Nanobody substitutions against a winged helix-turn-helix protein

A phenylalanine on a loop just beyond a short strand was the most distinctive residue of this site, next to a helical stretch rich in polar and basic side chains. The target was a winged helix-turn-helix domain-containing protein from Paraburkholderia atlantica, possibly just one domain of it, and the binder was a nanobody (VHH). All structures and binding effects described here were predicted by computation, not measured in a laboratory.

Target sequence: MKIGDLEVVRASRVVLRSGVPVKLSNRAYDLLELLIDANGALVSTKTILTKVWPTTIVEENNIQVHIYALRRMLGQHKHLIQTSFGRGYRLALSVAPDLKNATTHRPGKRSRESNLMGIRTGISP

Starting nanobody: EVQLVESGGGLVQAGESLRLSCAASGSTFNIIFTGWYRQPPGKQREGVAAIEADGIIHYAESVKGRFAISKANAKNTVYLQMNSLRPEDTAVYYCKVLRGLRGYWGQGTQVTVSS

Modelled complex:
């Protein structure tokens, strides 16, 4: 599965960038996998604590630390992990690796692109 | 080790504003998260607002549009501007930072909003 410029290999529990493993703690990987499995839905803070730390009592700051690590790993794609403060986190599914569908849905300063000419300003800038 | 000192709390009337400050001292390198939390009387502590090292800001739904978090990096200080205060905003307000993997809390400052 691809997320941004990363590939998640679930069988071996590794994340690759251009074929090279990215260093990621087991807890950060578990959190990433939980967000992937939710298919873009919000995963509550309570669910994250229960699923990622099933036998350990930890504070919410552990979630925040691992979210920070995942965002640093994602780099320019860090916006794919979205926070609903007080509620939970989600991984935006619109960033699936389908490059043909990379036509400018809010991913960046794309407004310029959309004025192909067709509807030309089709959707005006 | 990080020391946090909150200030700016007090008693105000509903509809008024307060500005809280949280000054950090000690080893303040690598602060990756700064947040405000509050504990209303007889309730669990809840998150209010936060700012991450990369500038992403978060708010609890109950305070969006009324509260604003900001920071002055040169002063190692984070602020919470609280406008249009309501009696339900009455709480002890705490500052929290994450430095690396370690979290630090302030002692808290009381905010009381009377009707």
């Amino acid at each position: 599965m691809k997320i941004g410029d990363l590939e998640v290999v679930r069988a071996s529990r590794v994340v690759l960038r251009s074929g090279v493993p990215v260093k990621l703690s087991n807890r950060a990987y578990d959190l990433l996998e939980l967000l992937i499995d939710a298919n873009g839905a919000l995963v509550s803070t309570k669910t994250i604590l229960t699923k990622v730390w099933p036998t350990t009592i930890v504070e919410e700051n552990n979630i925040q630390v691992h979210i920070y690590a995942l965002r640093r790993m994602l780099g320019q794609h860090k916006h794919l992990i979205q926070t609903s403060f007080g509620r939970g986190y989600r991984l935006a599914l619109s960033v699936a690796p389908d490059l043909k569908n990379a036509t400018t849905h809010r991913p960046g300063k794309r407004s310029r692109e959309s004025n192909l000419m067709g509807i030309r300003t089709g959707i005006s800038p | 080790e990080v020391q946090l000192v909150e200030s700016g709390g007090g008693l105000v009337q509903a509809g008024e504003s307060l500005r809280l400050s949280c000054a950090a001292s000690g080893s303040t390198f690598n602060i990756i998260f700064t947040g405000w939390y509050r504990q209303p009387p007889g309730k669990q502590r809840e998150g209010v607002a936060a700012i991450e090292a990369d500038g992403i800001i978060h708010y609890a739904e109950s305070v969006k549009g009324r509260f604003a978090i900001s920071k002055a990096n040169a002063k190692n200080t984070v602020y919470l501007q609280m406008n249009s205060l309501r009696p339900e905003d009455t709480a002890v307000y705490y500052c929290k930072v994450l430095r690396g993997l370690r979290g630090y809390w302030g002692q808290g400052t009381q905010v009381t909003v009377s009707s």

Numbering ran sequentially along each chain, without an antibody scheme. All substitutions were in the nanobody, and each mutant was made from and compared with the best design so far, called the baseline. The starting nanobody had no reliable docking position.

The first mutant changed E to D at position 52, in CDR2, where the glutamate had no assignable contacts. Modelled with the target, it seemed a weaker binder. Its placement remained uncertain, so contacts could not explain the cost of shortening the acid.

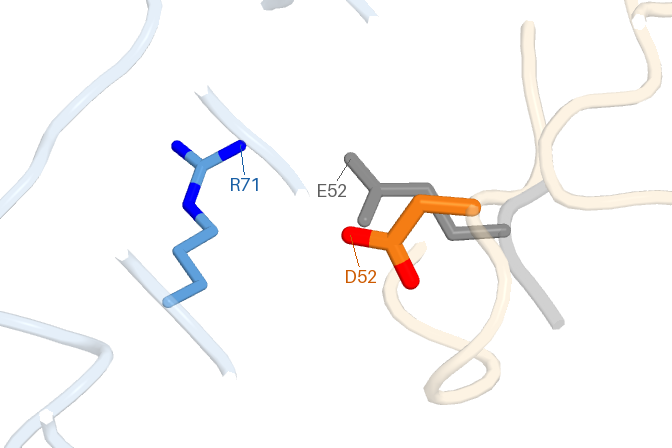
E to D at position 52 near target R71, with the old binder overlaid on the new pose, the old side chain gray, the new one orange and target residues blue. These views use one predicted model apiece and draw its polar contacts as dashes; only those that persist from model to model count as bonds in the text.

G to K at position 103 replaced a CDR3 glycine with no known partner. The predicted verdict was neutral. The added positive charge did not settle the nanobody on the target, and the baseline stayed.

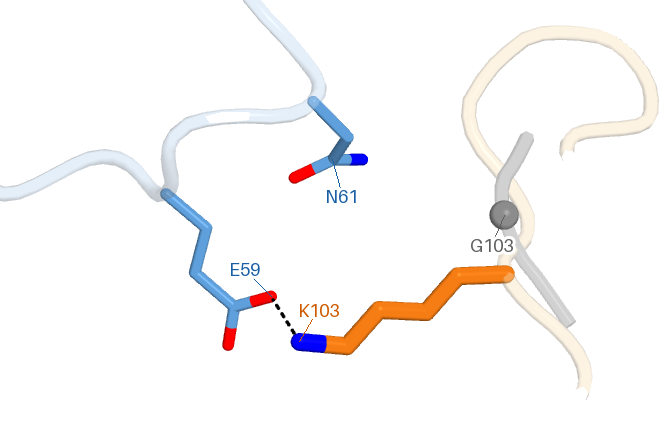
G to K at position 103, with target E59 and N61.

A to F at position 50 put a ring in place of a CDR2 methyl group whose contacts were unknown. The modelled complex appeared less stable than the baseline. No dependable pose emerged, so crowding was only a possible explanation.

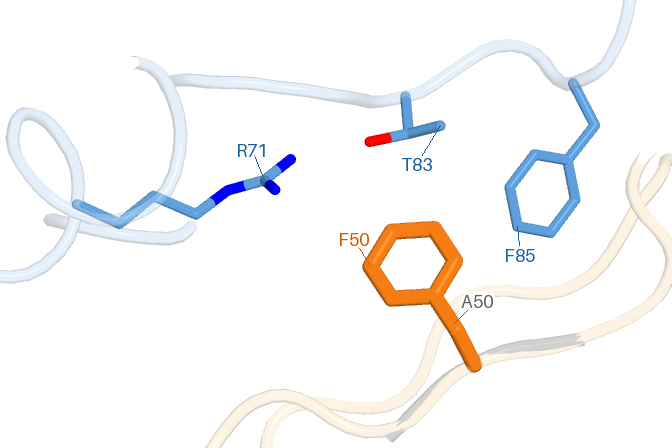
A to F at position 50, overlaid on the new pose, with target R71, T83 and F85.

L to H at position 98 altered a CDR3 leucine, also without established contacts. The complex was predicted to form less readily. Docking remained unresolved, though a rigid, polar ring may have been a poor stand-in for leucine.

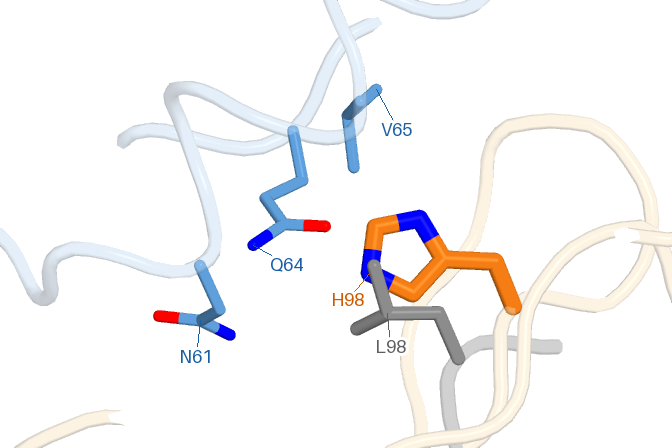
L to H at position 98, with target N61, Q64 and V65.

Y to N at position 59 removed a CDR2 aromatic ring with no identified partner. The predicted binding outlook was neutral. This mutant also lacked a trustworthy pose, and the starting design remained the baseline.

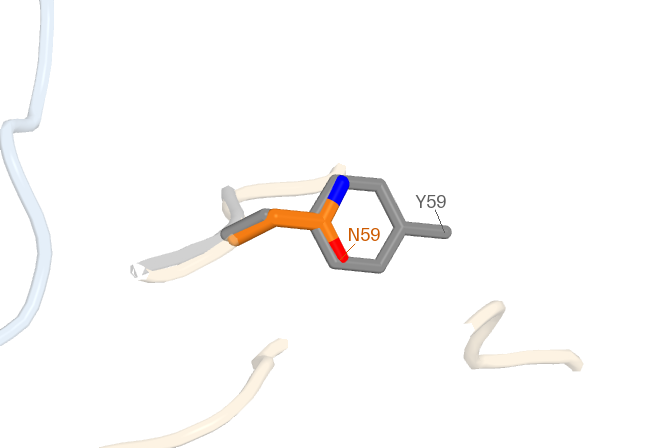
Y to N at position 59, overlaid on the new pose, with no target residue close enough to draw.

H to D at position 58 replaced a CDR2 histidine whose contacts were likewise undefined. Taken on its own, it appeared to favor binding in the model and was carried forward. The nanobody now docked convincingly, with D58 forming a salt bridge to target R71 and both hydrogen bonding to and resting against target T83. A short polar side chain probably fitted beside that strand better than a ring, with a charge that complemented the arginine.

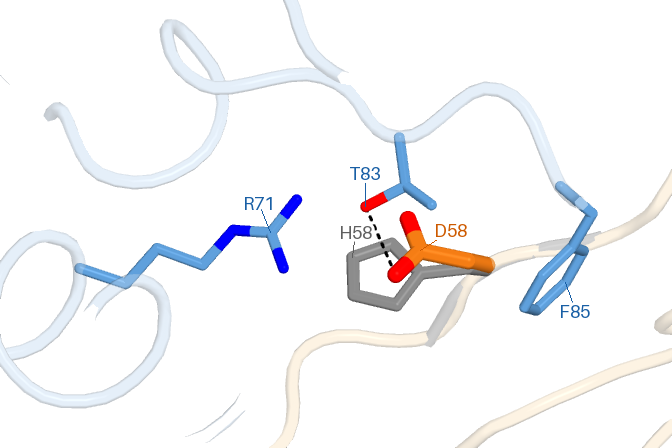
H to D at position 58, overlaid on the new pose, with target R71, T83 and F85.

I to T at position 56 changed a CDR2 residue lying against target R71 and K78. The modelled mutant seemed no different as a binder and was not kept. T56 touched only R71, while nanobody E52 gained contact with target Y68 and nanobody D54 formed a salt bridge with target K78. Threonine preserved a compact, uncharged, branched shape, and the neighboring gains may have offset its shorter reach.

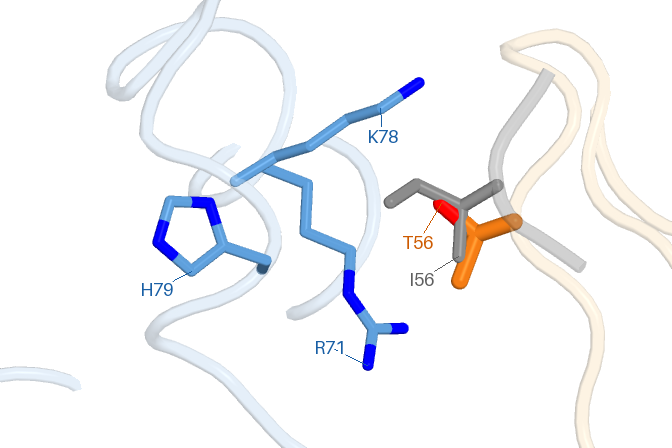
I to T at position 56, with target R71, K78 and H79.

F to S at position 29 altered a CDR1 residue that had no consistent contact with the target. The predicted verdict was a gain, and this mutant became the baseline. S29 made no lasting contact either, so the interface did not explain the result. An indirect effect on the loop was possible.

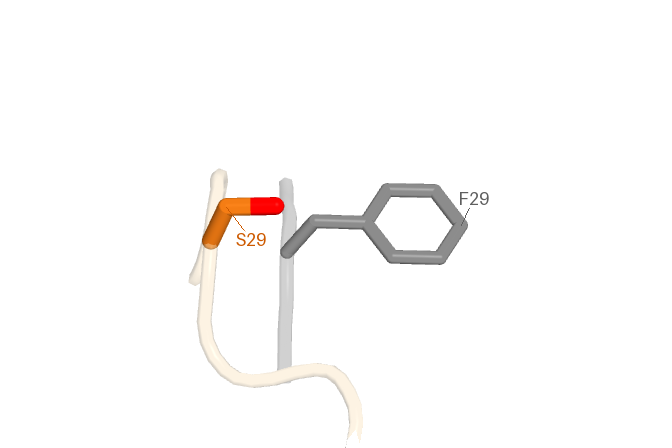
F to S at position 29, with no target residue close enough to draw.

L to F at position 98 enlarged the leucine that now sat against target N61 and Q64. The modelled complex appeared far less stable than the baseline. The nanobody no longer docked reliably. Together with the earlier histidine, this suggested that the space against the helix suited a flexible aliphatic side chain better than a flat ring.

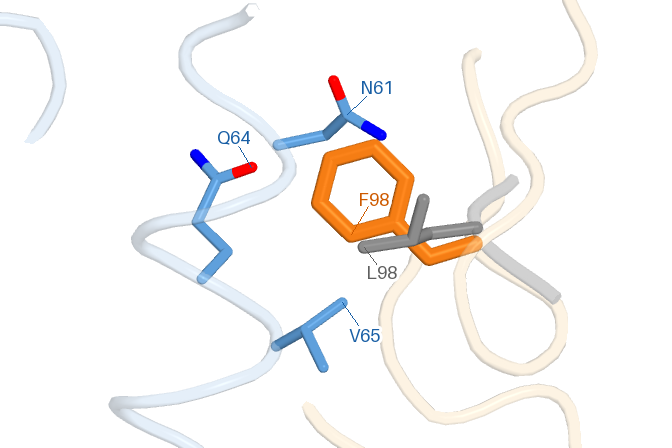
L to F at position 98, with target N61, Q64 and V65.

The next mutant combined I to Y at position 56 with G to W at position 103. The isoleucine had lain against target R71 and K78, and the glycine had just grazed target N61. The complex was predicted to form far less readily. Its pose became uncertain. Either large ring could have crowded the interface, and their effects could not be separated.

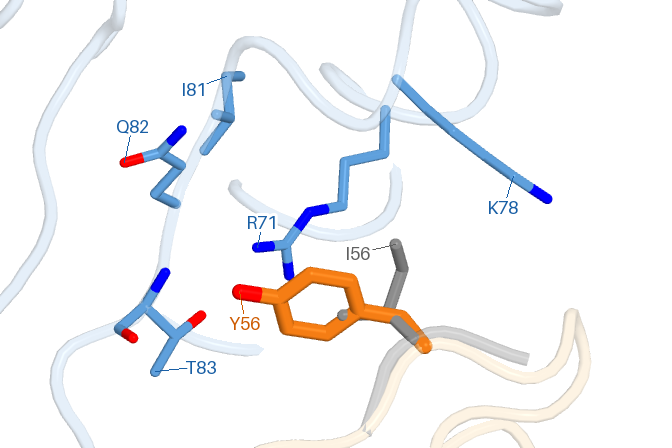
I to Y at position 56, laid onto the earlier design's pose, with target R71, K78, I81, Q82 and T83.

L to F at position 101 changed a CDR3 residue that leaned on target N62 and V65 and made a backbone hydrogen bond to target N61. The predicted binding outlook was positive, and the substitution was kept. F101 retained the same partners and the hydrogen bond. Its broader ring probably covered this patch, including the nonpolar valine, more fully.

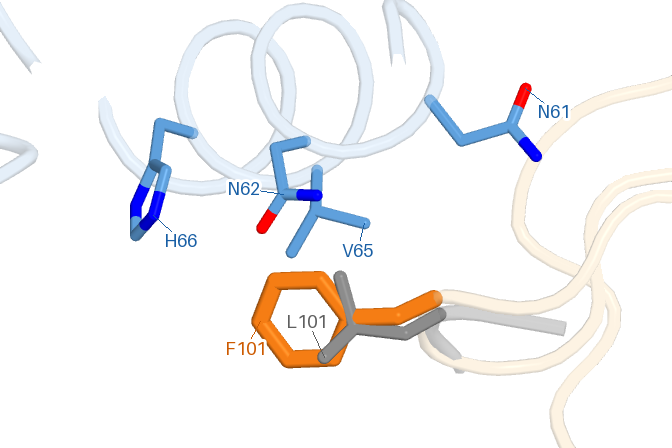
L to F at position 101, with target N61, N62, V65 and H66.

I to M at position 32 was paired with Y to W at position 59. The CDR1 isoleucine had packed against target V65 and Y68, while the tyrosine had only brushed target F85. Taken together, they appeared to disfavor binding in the model. M32 kept the same partners and W59 skimmed target F85 and G122, but the nanobody shifted. Its Y37 gained a hydrogen bond to target Q64, and its D54 traded contact with target Y68 for a salt bridge to K78. F101 lost its backbone hydrogen bond to target N61. The displacement may have cost more than it gained, though neither substitution could be singled out.

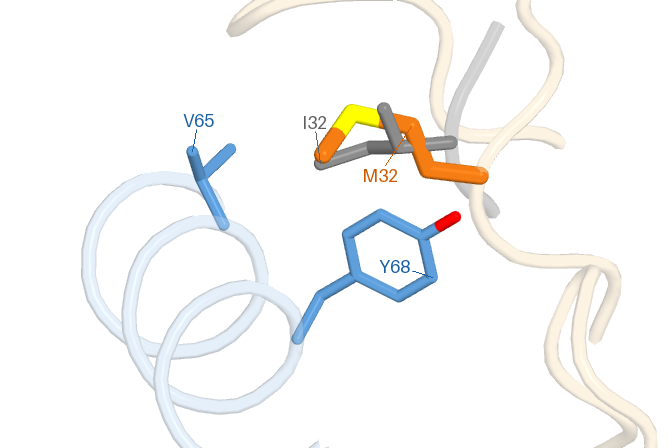
I to M at position 32, with target V65 and Y68.

I to D at position 56 placed an acid where isoleucine had rested on target R71 and K78. The modelled mutant seemed a far weaker binder. D56 touched K78 and formed a salt bridge with it, but left R71, and in the shifted pose nanobody D54 lost contact with target Y68. Since threonine had been tolerated, this position probably needed an uncharged, branched side chain against the hydrocarbon stems of the basic residues more than it needed an opposite charge.

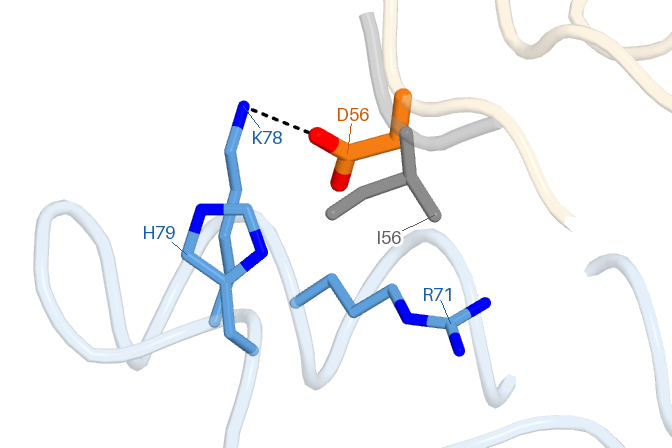
I to D at position 56, with target R71, K78 and H79.

E to D at position 52 was then combined with I to K at position 57, both in CDR2. The glutamate had formed a salt bridge with target R71, and the isoleucine had no regular partner. The predicted verdict was a gain, and both were carried forward. D52 lay against target Y68, while K57 made no persistent contact. Nanobody D58 picked up the salt bridge to R71, and Y37 gained a hydrogen bond to target Q64. Nanobody D54 exchanged a backbone hydrogen bond to target K78 for a salt bridge to R72. The acids may have been better distributed between the arginines, but the credit belonged to the pair, particularly as D52 alone had fared worse in the undocked starting design.

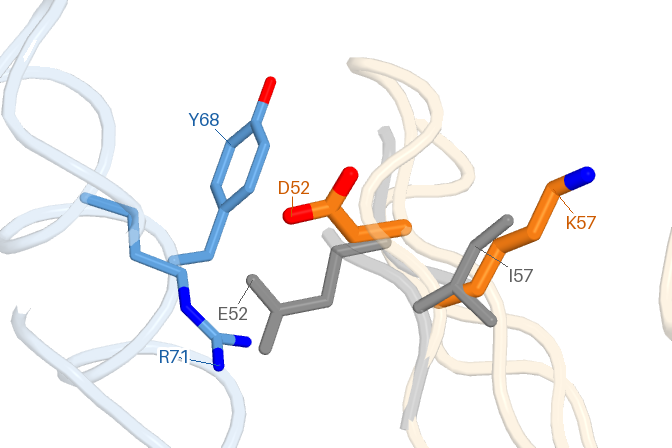
E to D at position 52 and I to K at position 57, overlaid on the new pose, with target Y68 and R71.

A to V at position 50 enlarged an alanine that sat against target F85. The modelled complex appeared less stable than the baseline. V50 still touched F85, but nanobody F33 lost contact with that ring, Y59 lost its backbone-to-backbone hydrogen bond with F85, and Y37 lost its hydrogen bond to target Q64. The extra bulk probably held the target loop away, consistent with the earlier loss for phenylalanine here.

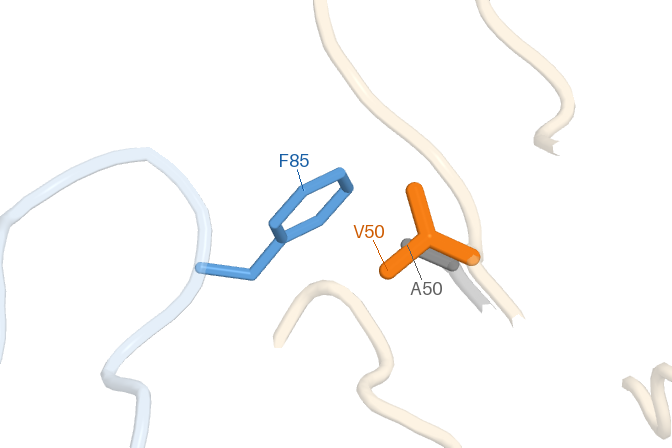
A to V at position 50, with target F85.

D to Y at position 54 replaced the CDR2 aspartate that touched target R72 and formed a salt bridge with it. The complex was predicted to form far less readily. Y54 packed against target Y68 and R72 and hydrogen bonded to R72, but these contacts apparently could not replace the charge pairing.

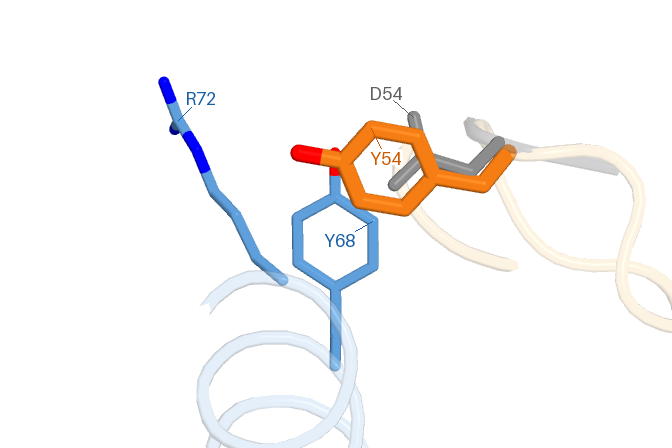
D to Y at position 54, with target Y68 and R72.

F to L at position 33 trimmed a CDR1 residue that contacted target Q64 and F85. The predicted binding outlook was positive, and this mutant became the baseline. L33 touched only Q64. Losing a contact did not itself explain the gain, but the smaller side chain may have eased crowding between the target's helix and loop.

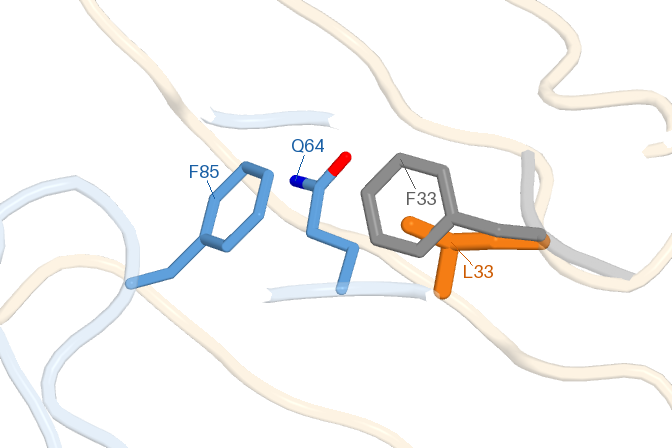
F to L at position 33, with target Q64 and F85.

D to S at position 58 removed the acid that paired with target R71 and both hydrogen bonded to and touched target T83. Taken on its own, it appeared binding-neutral in the model, so D58 stayed. S58 kept only the packing against T83, while nanobody D54 gained a salt bridge to target K78 and L98 reached target V65. Those gains may have compensated, and small size probably mattered here at least as much as charge.

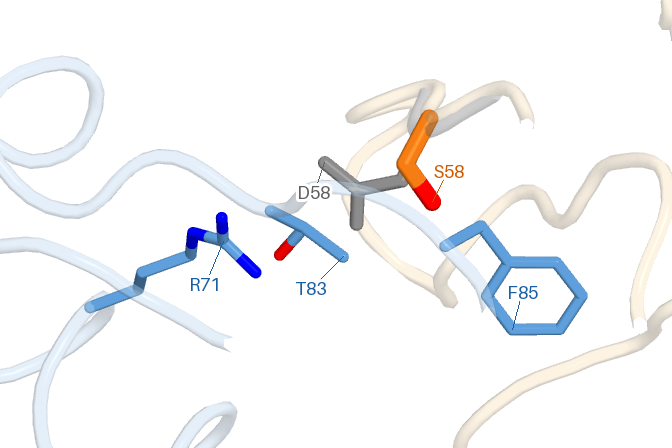
D to S at position 58, with target R71, T83 and F85.

The best design carried S29, L33, D52, K57, D58 and F101 in place of the starting residues. It was predicted to bind far better than the start, with a confidently modelled interface.

Final nanobody: EVQLVESGGGLVQAGESLRLSCAASGSTSNIILTGWYRQPPGKQREGVAAIDADGIKDYAESVKGRFAISKANAKNTVYLQMNSLRPEDTAVYYCKVLRGFRGYWGQGTQVTVSS

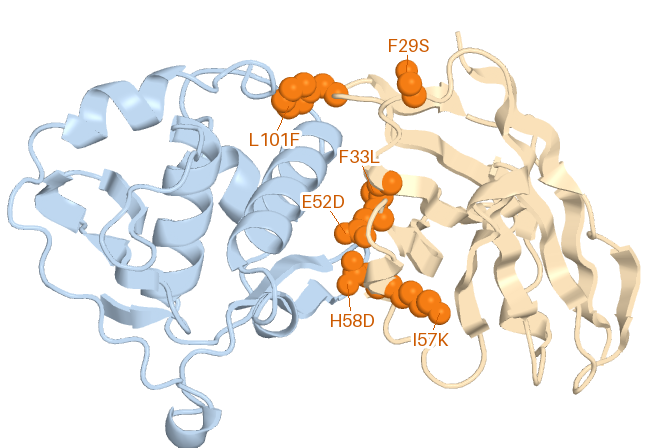
The whole final complex, with the target pale blue, the binder pale orange and the side chains that differed from the start as orange spheres.

The predictions favored an acid at nanobody position 54 facing target R72, a short polar residue at 58 beside target R71 and T83, and a compact, uncharged, branched residue at 56 against target R71 and K78. Along the target helix, they favored nanobody F101 over N62 and V65, where it also reached target P125, with leucines at 98 against N61 and Q64 and at 33 against Q64. Nanobody I32, D52 and A53 covered target Y68, while K96 and the framework residue Y37 hydrogen bonded to target N61 and Q64, respectively. Target F85 was best met by a small alanine at 50, alongside nanobody Y37 and the backbone of Y59. The predictions argued against extra bulk at 50, rings at 98, aspartate at 56 and trading the acid at 54 for tyrosine.